Biochemist: The target is a bacterial TlyA family RNA methyltransferase: MAIKKERLDLLLVEKGLAESREKARATILAGLVRVNGQRIDKAGTQIPEDAEVSVESNACPYVSRGGFKLARAVEAFELSLQGYTVLDVGASTGGFTDVALQNGASRVIAVDVGYGQLAWSLRQDERVRSLERTNIRYVTAEQLGEKAQIATIDVAFISLEKVLPAVKELLEPPGYVIALIKPQFEAGKDKVGKKGVVRERKVHREVIEGLVQWSLDHDWKVLGLDHSPITGPEGNIEYLLWLQKKNLQQTYPEGQQEQTQQSTEQEQSNDRDDSNRNLYVIDGEAIAELVDRAHNRLTS

The starting design is a 74-residue minibinder: MSGFADSFIDYLRRQAEKFADSDPSLSGQAYAILAVYASAKDDPEAAAKYREKAKARGMTDEDIDIYKSYLDID

Modelled complex:
């Protein structure tokens, strides 16, 4: 008998690899599904029923694969999002928004220059304010009507240096930024228009070193670096950058305890050990080791 | 006047085509960038072609033109 073909989303359900068609579609769109060893990211792709189909992990706990990037930063940098407003720059489907909410953020402002595909569940969540078709570079705190304590940045086609200045003006204490360094959008002297995929370790080191130095020169503290646990769709290795807005001025009366209370529990447990441990090792050797680690883990 | 390398332009074309059905917003964004770049390069035929493709993915002229200032093109 001829082997029947079936939509990949249905096949995942039939093989017991997803609980429902909707969850199968989310997993496929997150890039977590392989058919005969090849990633397939279209749910309607016709697949022979006897094909070897695997899911890279258990079901993605986020609305998109992008959530793994922020989840890694939360874990590696020991971040608390509890009670904060998070500004999600480059929200797209909402992976970062979803992670922020699951980690206790009280509010997320999800911004995308395009007309994003914010997941239905997030779109209807009262804690989420969606700003599609919005150029973050020209958003002011006055126009937004609020500020955030933490920003996350996962943008395409643009250098972080073009986005960070506007984001800085939207931040209140502690004024953290978690940003994706994407070498394909940072490489070269112009920072725009460099090659689509950058694989050379030397180029990755130069990109990271350049962004760290740029950040220091533009009134950011550089608190940490790590690599993303997943590659981009073309196999691009990406990195996580943790910044803090330097020289924050309080706009509230002296003696206000909200900042102290928000950080006392976590900061006390970390102050003895963690306050500067990653900062003291952010040099050329540490960056080279990070790049080597990322390539070793993500290309095999 | 090369704000973009040829390999990056090829990357944008691949992204636009790859995501045309599965992520029309991302495809539209890539076409919008190609359109404003082609206009800046004095290639009005390519600029019009890419603008039409971006608009077919739901973008307005204003949505496309944002990329001039977003990416410092022109």
């Amino acid at each position: 008998m001829a082997i029947k073909k079936e939509r990949l989303d249905l096949l995942l359900v039939e093989k017991g690899l997803a609980e429902s068609r909707e969850k199968a579609r989310a997993t496929i769109l997150a890039g977590l599904v392989r058919v005969n060893g090849q990633r397939i990211d279209k749910a309607g792709t016709q697949i022979p029923e006897d094909a070897e189909v695997s899911v890279e992990s258990n079901a993605c706990p986020y609305v998109s694969r992008g959530g793994f990037k922020l989840a890694r930063a939360v874990e590696a940098f020991e971040l608390s999002l509890q009670g904060y407003t998070v500004l999600d720059v480059g929200a797209s489907t909402g992976g970062f928004t979803d992670v922020a909410l699951q980690n206790g953020a009280s509010r997320v402002i999800a911004v995308d220059v395009g007309y994003g595909q914010l997941a239905w569940s997030l779109r209807q969540d009262e804690r989420v304010r969606s700003l599609e078709r919005t150029n973050i570079r020209y958003v002011t705190a006055e126009q937004l009507g609020e500020k955030a304590q933490i920003a996350t940045i996962d943008v395409a086609f643009i250098s972080l240096e073009k986005v960070l200045p506007a984001v800085k003006e939207l931040l209140e204490p502690p004024g953290y930024v978690i940003a994706l360094i994407k070498p394909q959008f940072e490489a070269g002297k112009d920072k725009v228009g460099k090659k689509g995929v950058v694989r050379e370790r030397k180029v990755h080191r130069e990109v990271i070193e350049g962004l760290v130095q740029w950040s220091l020169d533009h009134d950011w503290k550089v608190l940490g670096l790590d690599h993303s646990p997943i590659t981009g769709p073309e196999g691009n290795i990406e990195y996580l950058l943790w910044l803090q807005k330097k020289n924050l001025q309080q706009t509230y009366p002296e003696g206000q305890q909200e900042q102290t209370q928000q950080s006392t529990e976590q900061e006390q447990s970390n102050d003895r050990d963690d306050s500067n441990r990653n900062l003291y090792v952010i040099d050329g050797e540490a960056i080279a080791e990070l790049v080597d680690r990322a390539h070793n883990r993500l290309t095999s | 006047m090369s704000g973009f390398a040829d390999s990056f332009i090829d990357y944008l074309r691949r992204q636009a085509e790859k995501f045309a059905d599965s992520d029309p917003s991302l495809s539209g964004q890539a076409y919008a960038i190609l359109a404003v770049y082609a206009s800046a390069k004095d290639d009005p035929e390519a600029a019009a072609k890419y603008r039409e493709k971006a608009k077919a993915r739901g973008m307005t002229d204003e949505d496309i033109d944002i990329y001039k200032s977003y990416l410092d093109i022109d």

How does it sit?

Structural biologist: The structures and binding outcomes here are all computed, with none measured. Binder helices 1 and 2 gather Phe8, Leu12, Leu26 and Ile33 around target Phe157. Helix 4 lies along target Val113, Asn135 and Ile158, and binder Asp72 forms salt bridges with target Arg137 and Lys162. Each variant is compared with the template, the best design so far.

Biochemist: What about Y11F with I66N? Binder Tyr11 touches target Phe185, Gly196 and Glu234, while Ile66 touches target Val113 and Asn135.

Structural biologist: The pair is predicted to impair binding. Phe11 loses target Glu234, Asn66 trades its contacts for target Tyr138, and binder Tyr70 loses target Asn135 and Arg137. A polar residue may unsettle helix 4, but the mutations aren't separated.

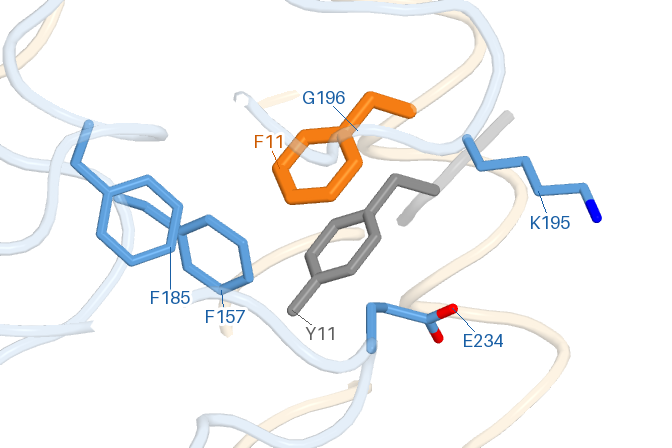
Y11F near target Phe185, Gly196 and Glu234, with the old side chain gray, the new one orange and target residues blue. These views use one predicted model apiece and draw its polar contacts as dashes; a bond that most other predictions lack is treated as absent in the text.

Biochemist: Binder Leu71 rests against target Ile158. How does L71T fare?

Structural biologist: It is strongly disfavored by the calculation. Thr71 makes no lasting contact, and binder Asp72 loses its salt bridge to target Arg137. Threonine is probably too short and polar to replace leucine.

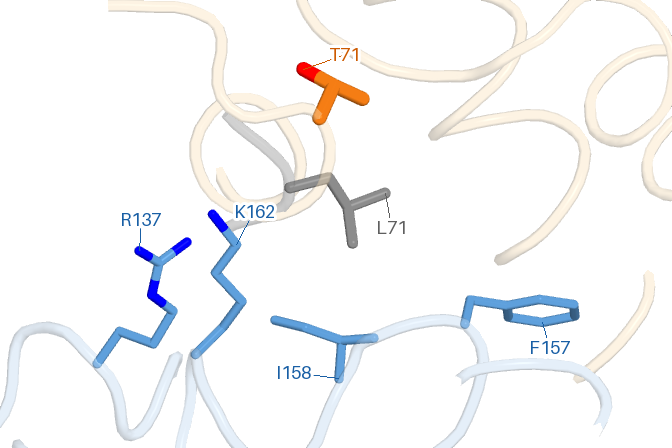
L71T near target Arg137, Ile158 and Lys162.

Biochemist: And Y67R, where the helix 4 tyrosine lies against target Val113?

Structural biologist: That is predicted to impair binding severely. The binder's placement becomes too uncertain to describe contacts. Plausibly, a charged side chain is a poor substitute for a ring beside valine.

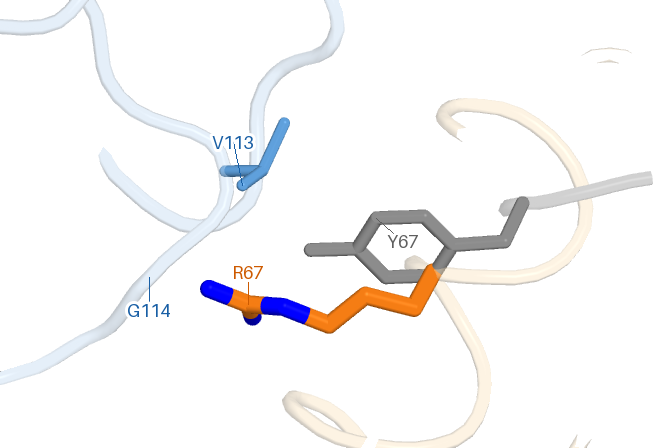
Y67R near target Val113 and Gly114.

Biochemist: Binder Ala5, in the opening loop, only grazes target Gly193. What does A5S do?

Structural biologist: The calculation favors it, so it becomes the template. Ser5 hydrogen-bonds to the backbone of target Lys189, and binder Ser25 gains contact with target Gln117. The small hydroxyl may help tether the loop.

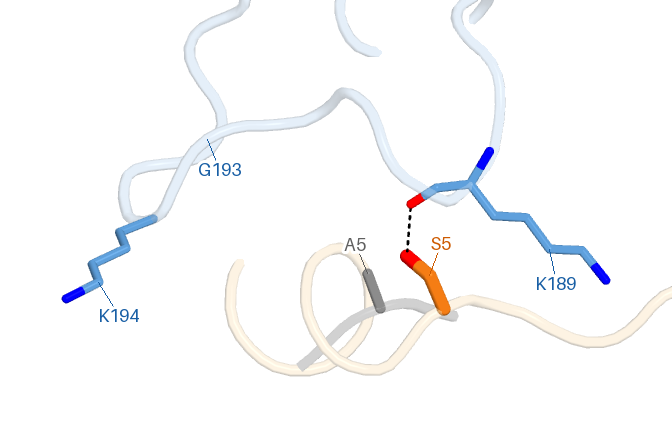
A5S near target Lys189 and Gly193.

Biochemist: How about S25Q with D72K? Ser25, in helix 2, touches target Gln117 and bonds to the backbone of target Tyr115, while Asp72 has its salt bridges.

Structural biologist: Together they are predicted to impair binding greatly. Gln25 hydrogen-bonds to target Gln117, but Lys72 loses the bridges and puts positive charge beside target Arg137. Repulsion is a likely contributor.

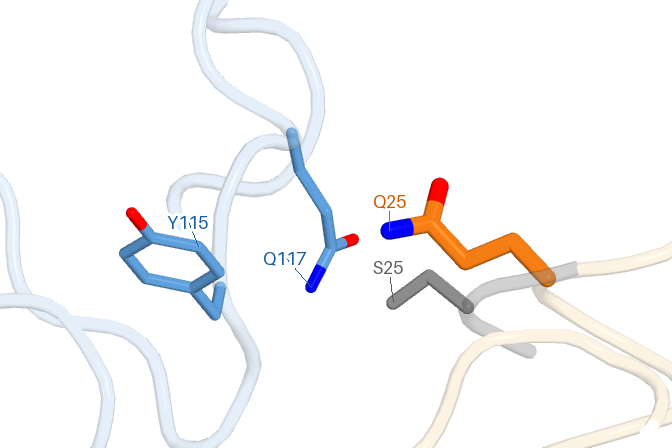
S25Q near target Tyr115 and Gln117.

Biochemist: And G3E with D63V? Gly3, in the opening loop, brushes target Lys189, and Asp63 in helix 4 forms a salt bridge with target Arg133.

Structural biologist: This variant is predicted to improve binding, and both mutations enter the template. Glu3 has no stable contact, and Val63 still leans on Arg133. Binder Phe19 and Gln29 gain target Glu234 and Phe157, respectively. The salt bridge seems dispensable, though neither mutation can take sole credit.

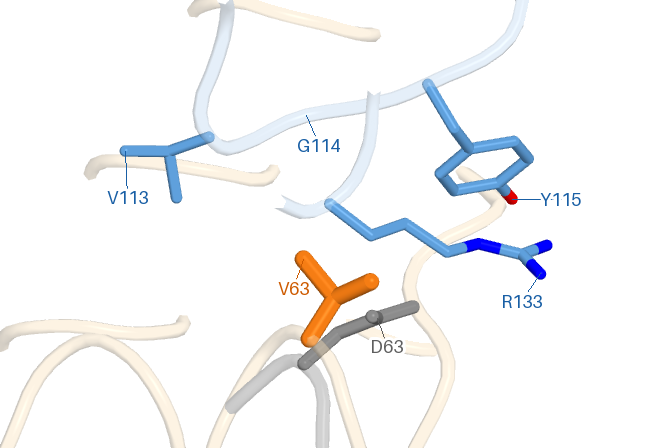
D63V near target Val113 and Arg133.

Biochemist: What of S2Y with Q29T? Loop residue Ser2 has no steady partner, and Gln29 in helix 2 touches target Phe157.

Structural biologist: The calculation disfavors them. Tyr2 contacts target Lys189 and bonds to its backbone, while Thr29 keeps Phe157, so the contacts don't explain the result.

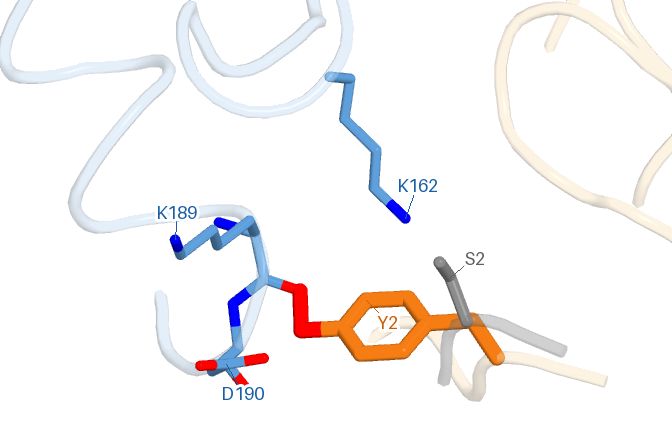
S2Y near target Lys189 and Asp190.

Biochemist: Take Q15E with D72G. Gln15, in helix 1, skims target Phe157 and Glu234, and Asp72 pairs with target Arg137 and Lys162.

Structural biologist: Binding is predicted to be badly impaired. Glu15 sits near the like-charged Glu234, binder Lys18 and Phe19 lose that residue, and Gly72 holds nothing. Repulsion, the missing salt bridges or both could be responsible.

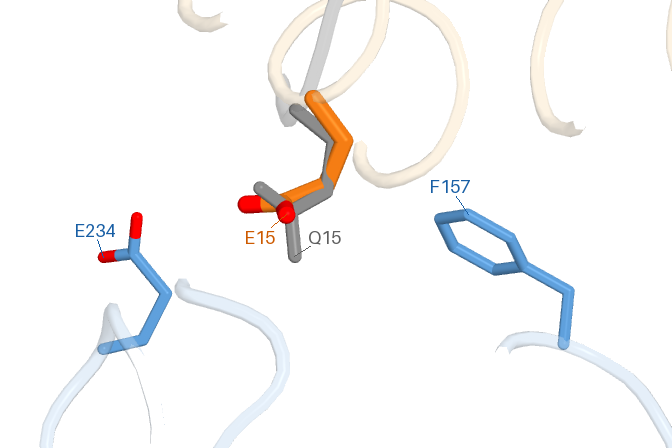
Q15E near target Phe157 and Glu234.

Biochemist: In this template, Phe8 in helix 1 lightly contacts target Phe157 and Phe185. What happens with F8Y?

Structural biologist: It is disfavored by the calculation. Tyr8 meets target Lys189, the binder shifts, and its Ile66 loses target Val113 and Arg133. The added hydroxyl may suit the aromatic patch poorly.

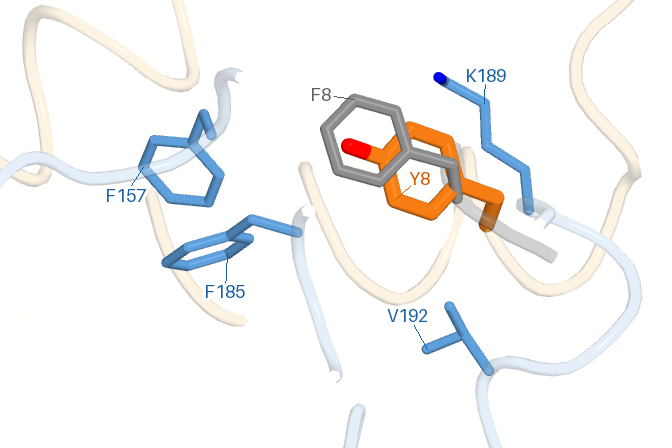
F8Y near target Phe157, Phe185 and Lys189.

Biochemist: And S5R with F19N? Ser5 lies against target Lys189, and Phe19 in helix 1 covers target Pro233 and Glu234.

Structural biologist: The calculation strongly disfavors this pair. Arg5 bonds to the backbone of target Asp190 and Val192, Asn19 has no lasting contact, and the binder shifts. New hydrogen bonds apparently fail to offset the lost aromatic packing, though arginine might itself drive the shift.

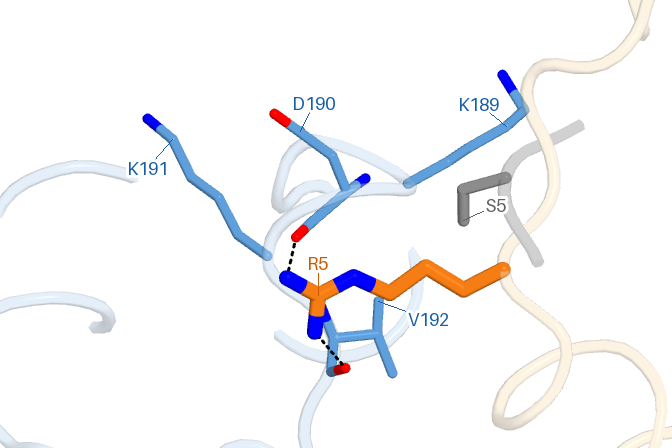
S5R near target Lys189, Asp190 and Val192.

Biochemist: What about I66L with D72G? Ile66 touches target Val113, Arg133 and Asn135, and Asp72 still has its salt bridges.

Structural biologist: They are predicted to impair binding sharply. Leu66 contacts target Asn135 and Tyr138, the bridges vanish, and binder Leu71 leaves target Ile158. Losing Asp72 is a recurring suspect, although always alongside another mutation.

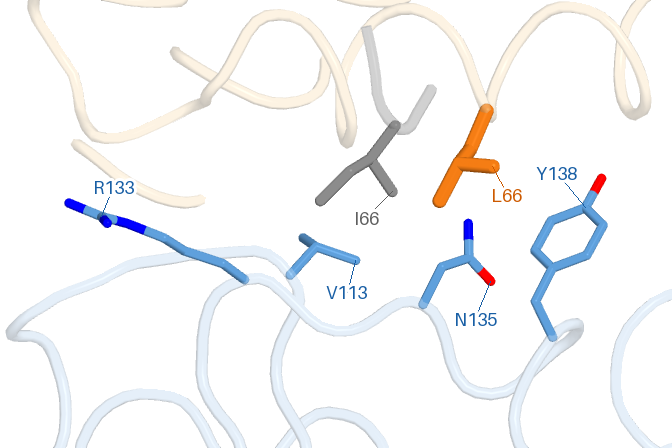
I66L near target Val113, Arg133, Asn135 and Tyr138.

Biochemist: Suppose Q15E comes with S25Y. Gln15 grazes target Phe157 and Glu234, and Ser25 now hydrogen-bonds to target Gln117.

Structural biologist: That combination is favored by the calculation and becomes the template. Tyr25 hydrogen-bonds to target Asp112 and the Gly114 backbone, lying against Gly114 and Gln117. Glu15 settles against Phe157 and Glu234 despite the like charge. Tyrosine's reach may be the advantage, but it isn't isolated. Since Glu15 is tolerated here, D72G looks the likelier culprit in their earlier pairing.

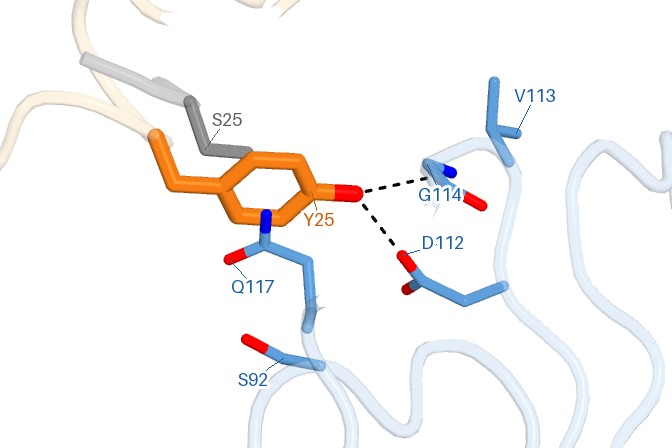
S25Y near target Asp112, Gly114 and Gln117.

Biochemist: How does L71K do, given that Leu71 touches target Ile158?

Structural biologist: It is predicted to impair binding greatly. Lys71 finds no steady partner, and binder Tyr11 loses target Phe157 and Phe185. A positive charge probably fits badly at a hydrophobic spot near target Arg137.

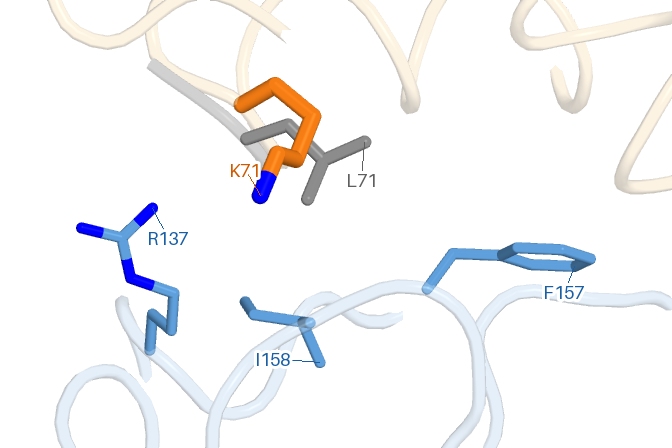
L71K near target Arg137, Phe157 and Ile158.

Biochemist: And E15I with I33W? Glu15 contacts target Phe157 and Glu234, and Ile33 in helix 2 also meets Phe157.

Structural biologist: This variant is heavily disfavored by the calculation. Ile15 keeps only Glu234, and Trp33 reaches target Phe157 and Ile158, while binder Tyr11 loses target Phe157 and Phe185. Tryptophan may crowd the cluster, though either mutation could be at fault.

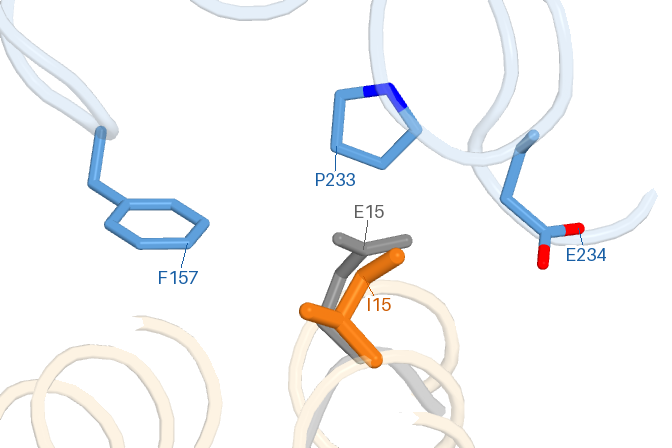
E15I near target Phe157, Pro233 and Glu234.

Biochemist: What does L71A do at that contact with target Ile158?

Structural biologist: The calculation strongly disfavors it. Ala71 loses Ile158 and merely brushes target Arg137. Being nonpolar seems insufficient without leucine's length.

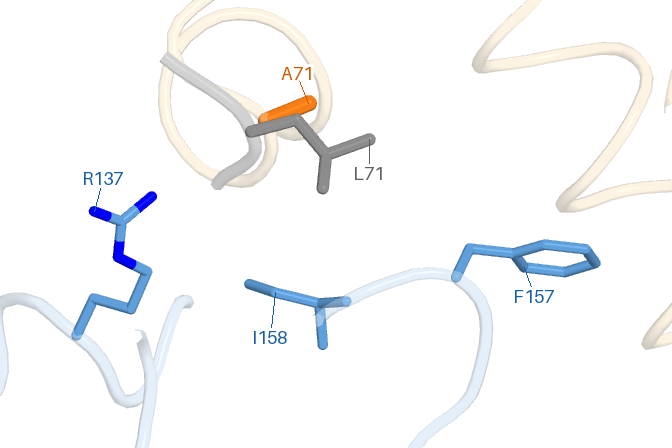
L71A near target Arg137, Phe157 and Ile158.

Biochemist: And L12M with L71Q? Leu12, in helix 1, rests on target Phe157, and Leu71 on target Ile158.

Structural biologist: They are predicted to impair binding. Met12 keeps Phe157, while Gln71 exchanges Ile158 for a hydrogen bond to the Phe157 backbone. That bond may partly compensate for lost packing, but methionine's share is unknown.

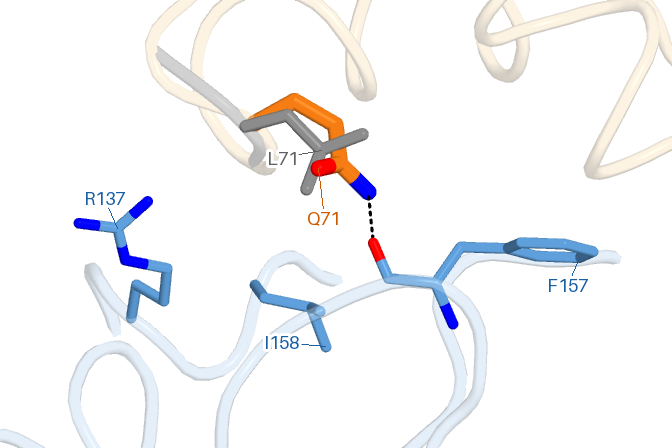
L71Q near target Arg137, Phe157 and Ile158.

Biochemist: Which design comes out best overall?

Structural biologist: The one carrying G3E, A5S, Q15E, S25Y and D63V. Its interface is confidently modelled, and these mutations together are predicted to improve binding greatly over the start: MSEFSDSFIDYLRREAEKFADSDPYLSGQAYAILAVYASAKDDPEAAAKYREKAKARGMTDEVIDIYKSYLDID

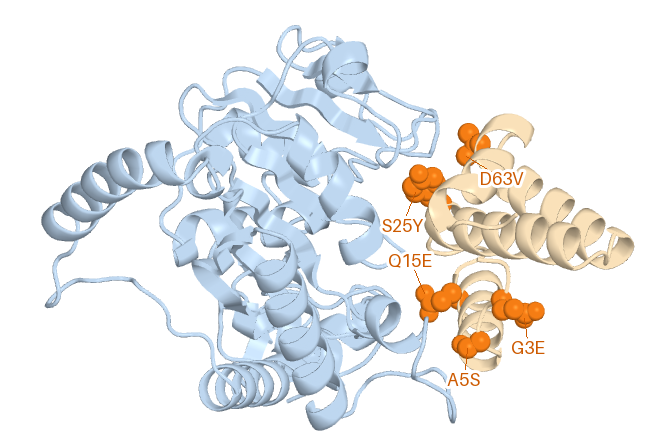
The whole final complex, with the target pale blue, the binder pale orange and side chains that differ from the start as orange spheres.

Biochemist: So what does this target want from a binder?

Structural biologist: The predictions favor a largely hydrophobic cradle for target Phe157, including binder Phe8, Tyr11, Leu12, Leu26 and Ile33, with Phe19 covering target Pro233. On helix 4, they favor Ile66, Tyr67 and Tyr70 against target Val113, and leucine at 71 against target Ile158. An acidic residue at 72 complements target Arg137 and Lys162.

They also favor a small hydrogen-bonding serine at binder position 5. Tyrosine at 25 and valine at 63 are favored too, each with a companion mutation that may share the credit.

The clearest things to avoid are shorter or positively charged residues at 71, arginine at 67 and tyrosine at 8. Paired mutations also argue against removing the charge at 72 or the ring at 19. An extra hydrogen bond does not by itself ensure better predicted binding, especially when existing packing or salt bridges are lost.